Side chain substitutions in a minibinder against a HEAT repeat protein

The target is a HEAT repeat domain-containing protein from Bacillota.

Target sequence: MELIQEYLSLVTDVVFPKEFSEKAYFADFSKEHNRKVTRMRKIAAEIEQKYPELKSEFCKMLSHENAGVRIWVAHHVLEVMNCDKSYRKAALKEIRNQARTDKTANGFGEKVWLKEWYKSHPKDRWI

Starting minibinder: SEKLIEAAKKFLEYMIERMGEVLGDDDDDEDLFDEAMEFLEDADDLEEVFKLVMSLINEYARDQKFMEEVEEIAEEVDEELE

Predicted complex (target, then binder):
């Protein structure tokens, strides 16, 4: 339970970042982002490896009301964890939906990710 | 600030170019690049440009293999801003 709450807190910060202050330090934003994402990825891995009883609760965040939370969870379900086929299918569906419908840089990024993903996971094209 | 907008657009440009190196020379990938570069050229508001920057950081540095590259690009842009 603590791990899922920590993940949710981190992903919320990533999705709704604080705005620029008086000085723009892109390096500071990038390092802070990378620190948070690194910890999120470690949490997903720890749940997979040590706390499999938490996997279903983690995967239920694929139904979160916020699209930004859903997309981060979807990527970690596919990249870091070995979840049931139904959850993997839901994660891929979320990424495909955002690649198709999000006309911002986010959608562009998901299209790029899908192309790379299908190169290394060709059978996933069919689920 | 206009200088800050230009720095953020340069950051976006570098990140888009690095993502393109991952995609290769596919014609479909070139269309994706053209679309992304149009976002850069049309943006004239700091809030809009900053949201685009954060979107690409999220996508490009989503896994650990690109995080160092994002930080290096950001440092170069910060130096130009100063």
């Amino acid at each position: 339970m603590e791990l899922i709450q920590e993940y949710l807190s981190l992903v919320t910060d990533v999705v709704f970042p604080k705005e620029f202050s008086e000085k723009a330090y892109f390096a500071d934003f990038s390092k802070e982002h990378n620190r948070k994402v690194t910890r999120m990825r470690k949490i997903a891995a720890e749940i997979e490896q040590k706390y499999p009883e938490l996997k279903s609760e983690f995967c239920k965040m694929l139904s979160h009301e916020n699209a930004g939370v859903r997309i981060w969870v979807a990527h970690h379900v596919l990249e870091v964890m070995n979840c049931d086929k139904s959850y993997r299918k839901a994660a891929l569906k979320e990424i495909r939906n955002q690649a198709r419908t999000d006309k911002t840089a986010n959608g562009f990024g998901e299209k790029v990710w899908l192309k790379e993903w299908y190169k290394s996971h060709p059978k996933d094209r069919w689920i | 600030s206009e200088k800050l907008i230009e720095a953020a657009k340069k950051f976006l440009e570098y990140m888009i170019e690095r993502m393109g190196e991952v995609l290769g020379d596919d014609d479909d990938d070139e269309d994706l690049f053209d679309e992304a570069m149009e976002f850069l050229e049309d943006a004239d508001d700091l809030e809009e440009v900053f949201k685009l920057v954060m979107s690409l950081i999220n996508e490009y540095a989503r896994d650990q293999k690109f995080m160092e590259e994002v930080e290096e690009i950001a440092e170069e842009v910060d130096e130009e801003l100063e």

Every structure here is a computer model, and every binding outcome is a prediction rather than a measurement.

The first step changes the binder from F to R at position 11 and V to E at position 22, and is predicted to weaken binding. F11 rests against the target's F26, while V22 only grazes the target's E116. The variant has no reliable placement, but a charge in place of an aromatic contact is a plausible cause, as is an acid beside another acid. The starting design remains the template, the best design so far, on which each step builds.

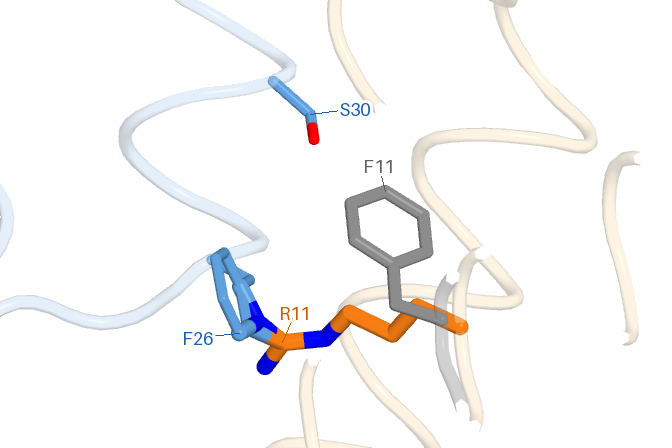
F to R at binder position 11 near target F26 and S30, with the old side chain gray, the new one orange and target residues blue. In every panel, a dashed line is a polar contact in that particular model; only those that persist from model to model count as bonds in the text.

With R to W at position 62 and M to E at position 67, the design is predicted to bind worse. R62, in the binder's third helix, lies against target W72 and H75 and forms a salt bridge with E110. M67, in the fourth, touches target N34 and V37. The new pose is uncertain, but tryptophan cannot make that salt bridge, and glutamate is a poor partner for valine.

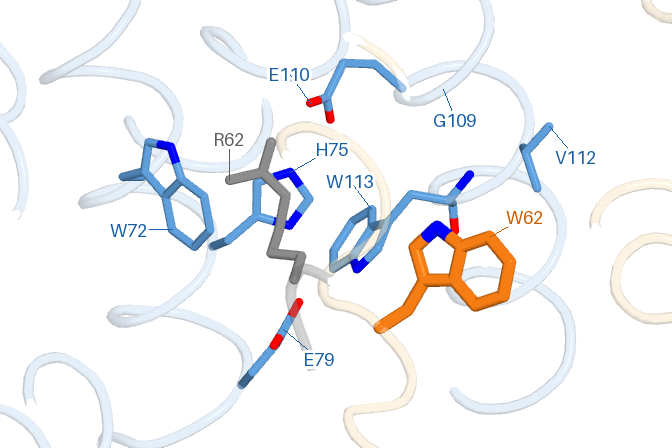
R to W at position 62, overlaid on the template's pose, near target W72, H75 and E110.

Pairing R to N at position 62 with A to I at position 74 makes the modelled interface deteriorate sharply. No dependable pose emerges. Asparagine lacks arginine's reach and charge, while isoleucine may crowd the spot where A74 meets target F26 and A27.

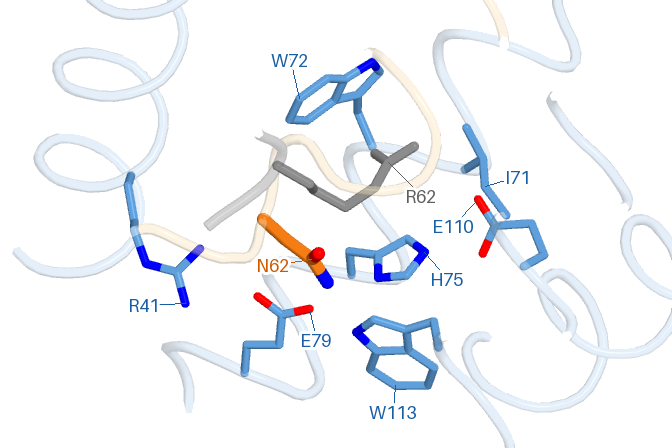
R to N at position 62, overlaid on the template's pose, near target W72, H75 and E110.

V to N at position 22 leaves predicted binding about the same. Both side chains only brush target E116, suggesting that this position contributes little here. The template stays.

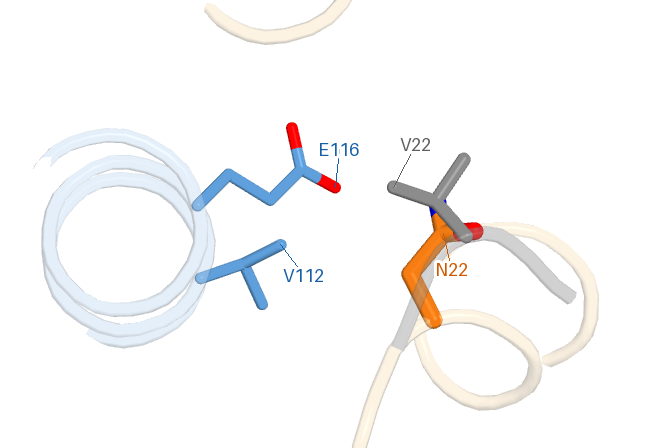
V to N at position 22 near target V112 and E116.

E to H at position 47 together with D to F at position 78 is predicted to bind far worse. Binder E47 has no lasting contact, but D78 sits against target Y25 and hydrogen bonds to the backbone of F26 and A27. Phenylalanine cannot make those bonds, so it is the likelier culprit, although the variant's placement is unresolved.

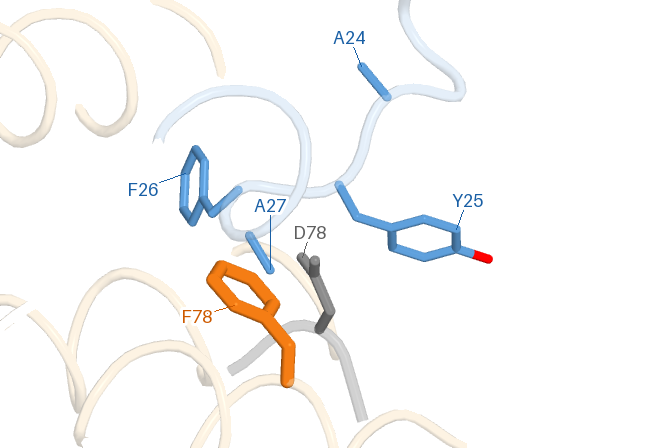
D to F at position 78 near target Y25, F26 and A27.

L to I at position 32, combined with R to W at position 62, is predicted to weaken binding greatly. Binder L32 nestles against target F108 and K111, where isoleucine's branching may fit less well. The pose is again unclear, and arginine's salt bridge is again forfeited, so neither substitution can be singled out.

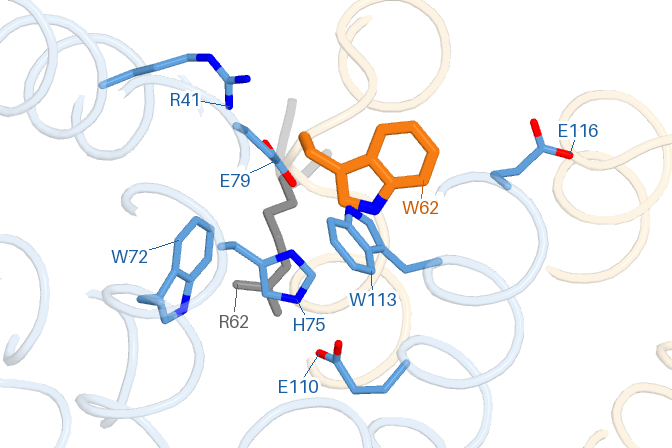
R to W at position 62, overlaid on the template's pose, near target W72, H75 and E110.

After L to V at position 52 and E to K at position 71, the modelled interface deteriorates badly. Binder L52 touches target A105, and E71 lies along target S30 and K31 while hydrogen bonding to N34. With no trustworthy pose, we can only infer that valine falls short or that the new lysine is repelled by K31.

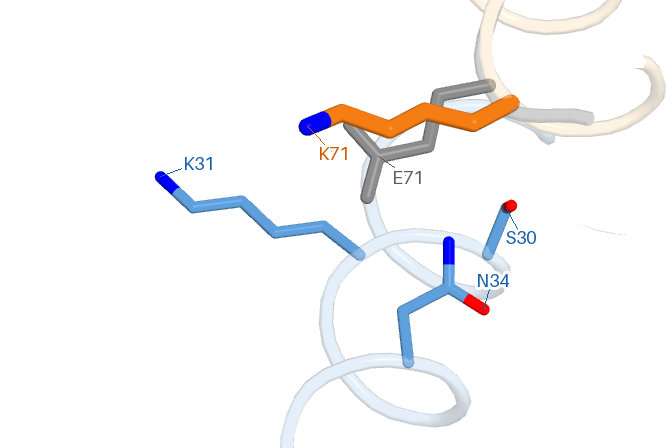
E to K at position 71 near target S30, K31 and N34.

D to W at position 28 is predicted to bind worse. Binder D28 barely reaches target K115, and the variant cannot be positioned with confidence. Negative charge near that lysine may help, but so faint a contact does not really explain the loss.

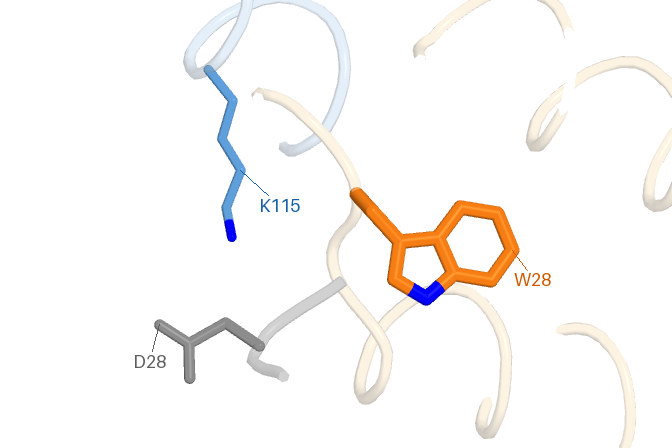
D to W at position 28, overlaid on the template's pose, near target K115.

R to E at position 62 plus E to K at position 75 is predicted to weaken binding severely. In the template, these residues form salt bridges with target E110 and K31, respectively. The variant settles into no clear pose, probably because both attractions become repulsions.

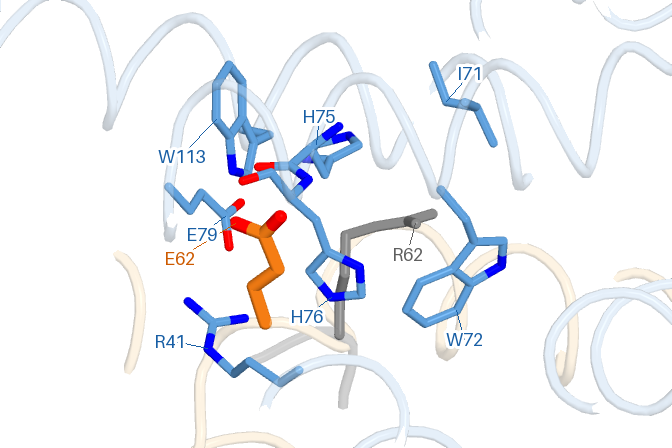
R to E at position 62, overlaid on the template's pose, near target R41, W72 and H75.

With A to V at position 8, predicted binding is essentially unchanged. Alanine sits snugly against target F26, whereas valine only skims it, and nearby binder contacts shuffle. The extra bulk brings no evident benefit, and the template keeps alanine.

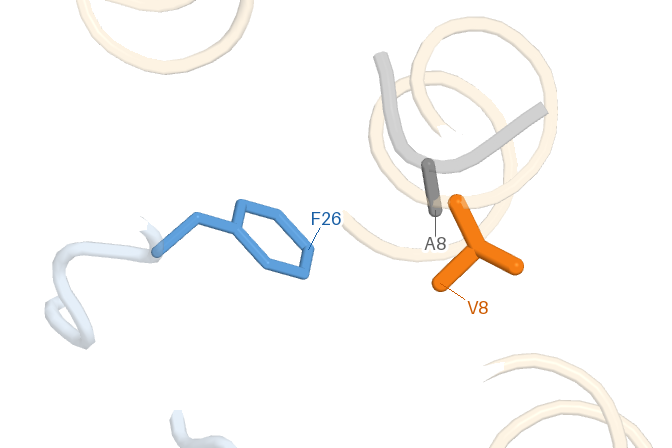
A to V at position 8 near target F26.

E to K at position 30 and S to A at position 55 are together predicted to strengthen binding. Binder position 30 has no consistent target contact either way. A55 touches target A105 and N106 just as serine did, and binder R62 gains a contact with target I71. Alanine favors helices and avoids burying a hydroxyl, which may help, but the credit cannot be divided. Both substitutions enter the template.

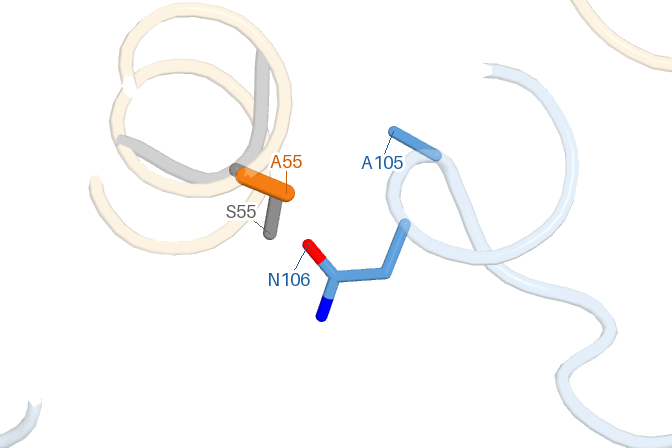
S to A at position 55 near target A105 and N106.

The modelled interface deteriorates with L to M at position 32 and E to I at position 82. Methionine keeps leucine's contacts with target F108 and K111, and the binder's terminal position 82 stays out of steady contact. Binder A55, however, loses target A105 and N106, perhaps reflecting a small shift in how the helices sit.

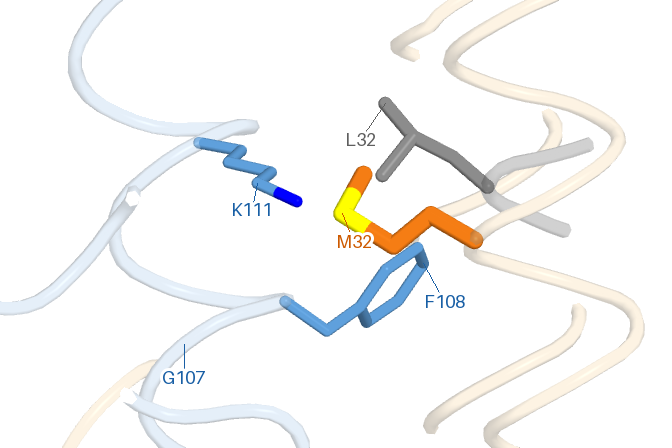
L to M at position 32 near target F108 and K111.

A to V at position 7 is predicted to bind far better. Both residues, in the binder's first helix, only graze target F26. Elsewhere, binder M54 gains target F20 while binder V77 loses F26. Valine may add useful hydrophobic bulk beside the ring, though these contacts do not account for so large a gain. It joins the template.

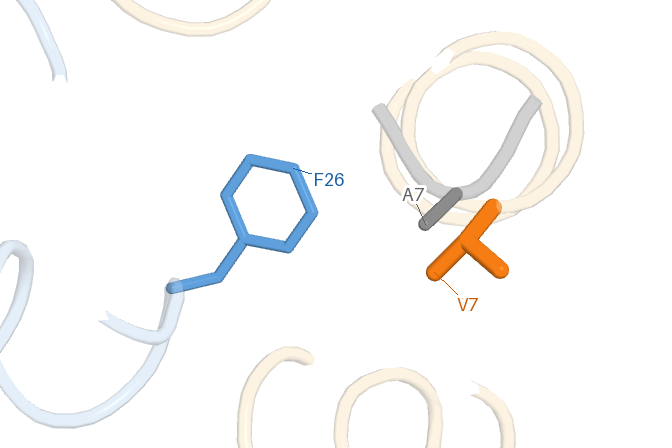
A to V at position 7 near target F26.

F to R at position 11 with V to A at position 53 is predicted to weaken binding drastically. Both original residues touch target F26 in this template, and neither replacement keeps a steady target contact. Binder I16, M54 and L56 also lose hydrophobic contacts. Salt bridges appear to target K111 and K115, but apparently cannot compensate.

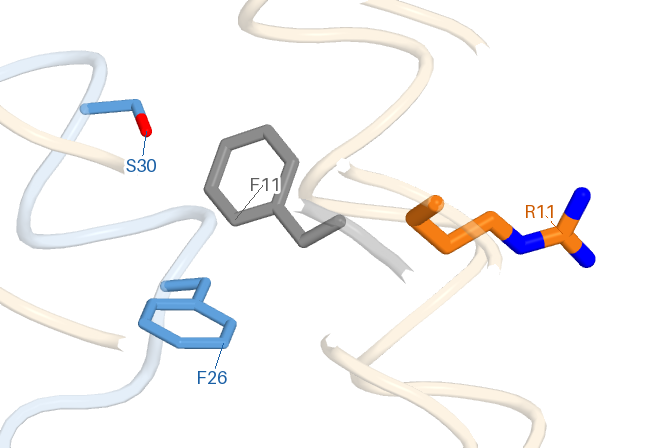
F to R at position 11 near target F26 and S30.

D to N at position 26 alongside I to F at position 57 is predicted to bind much worse. Binder position 26, in a loop, makes no regular contact before or after. At 57, the ring keeps isoleucine's contacts with target F29 and H33 and adds S30. Yet binder F50 loses target F26, M54 loses F20, and Q64 loses its hydrogen bond to R41, as though the ring were wedging the surfaces apart.

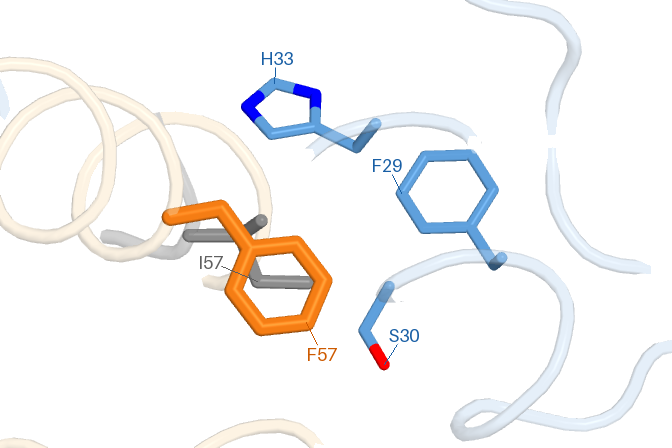
I to F at position 57 near target F29, S30 and H33.

With D to E at position 31 and M to L at position 54, the modelled interface improves. Binder position 31 makes no sustained target contact, and leucine meets the same target P17, F20 and F29 as methionine. The contacts leave the gain unexplained, though leucine is less flexible and glutamate suits helices better than aspartate. Both are carried forward.

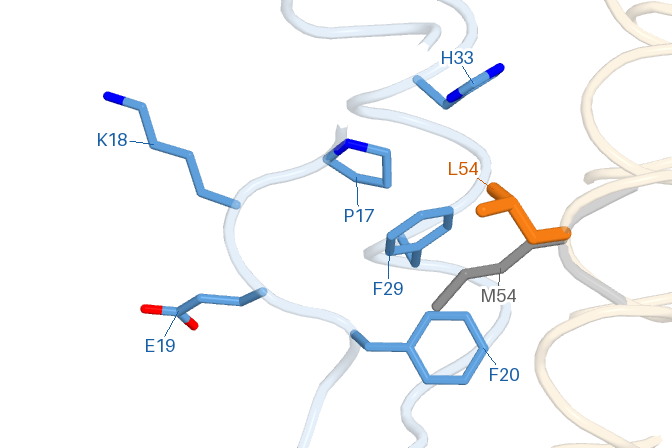
M to L at position 54 near target P17, F20 and F29.

I to F at position 57, on its own, is predicted to bind far worse. The ring touches target F29 and S30 but gives up H33, while binder F11, I16 and F39 lose target F26, F108 and A105, respectively. This substitution is thus enough to cause a large loss, probably because the ring is too bulky.

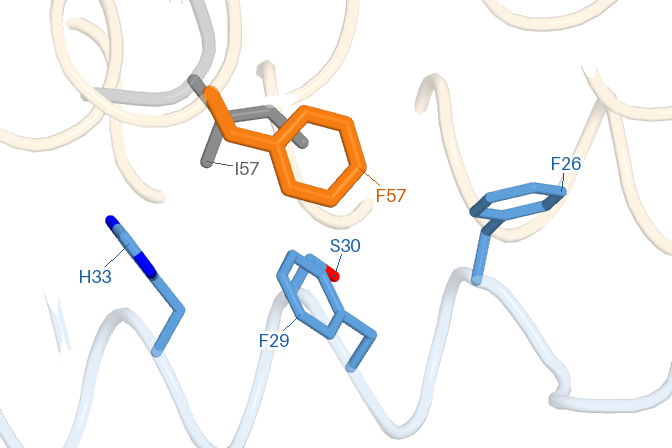
I to F at position 57 near target F29, S30 and H33.

The best design overall carries V7, K30, E31, L54 and A55. It is predicted to bind far better than the starting design, and its interface is modelled with confidence.

Final minibinder: SEKLIEVAKKFLEYMIERMGEVLGDDDDDKELFDEAMEFLEDADDLEEVFKLVLALINEYARDQKFMEEVEEIAEEVDEELE

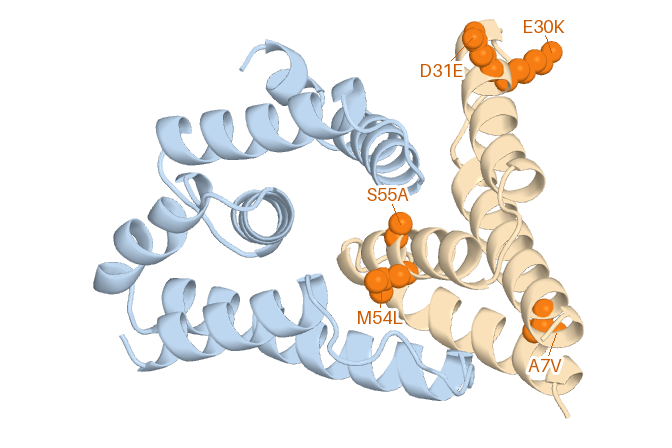
The final complex, with the target pale blue, the binder pale orange and the side chains that differ from the start as orange spheres.

The predictions favor a binder that surrounds two target aromatics with hydrophobic side chains. Target F26 is met by binder L4, V7, A8, F11, F50 and A74, with valine at 7 giving the clearest single gain. Target F108 is met by binder I16, M19, L32 and A36. In the third helix, the favored fit is leucine at 54 against target P17, F20 and F29, alanine at 55 against A105, and isoleucine at 57 against F29 and H33.

Around this packing, the models favor complementary polar groups: binder R62 against target W72, H75 and E110, acids at 29 and 75 for target K115 and K31, E71 for target N34, and D78 for the backbone of target F26 and A27. Support for these is less direct, since those that were changed were always changed in pairs.

The predictions argue against phenylalanine at 57 and tryptophan at 28 and, more tentatively, against arginine at 11, replacing R62 or D78, and lysine at 71 or 75. On this target, they reward modest adjustments of fit over large new rings or reversed charges at the interface.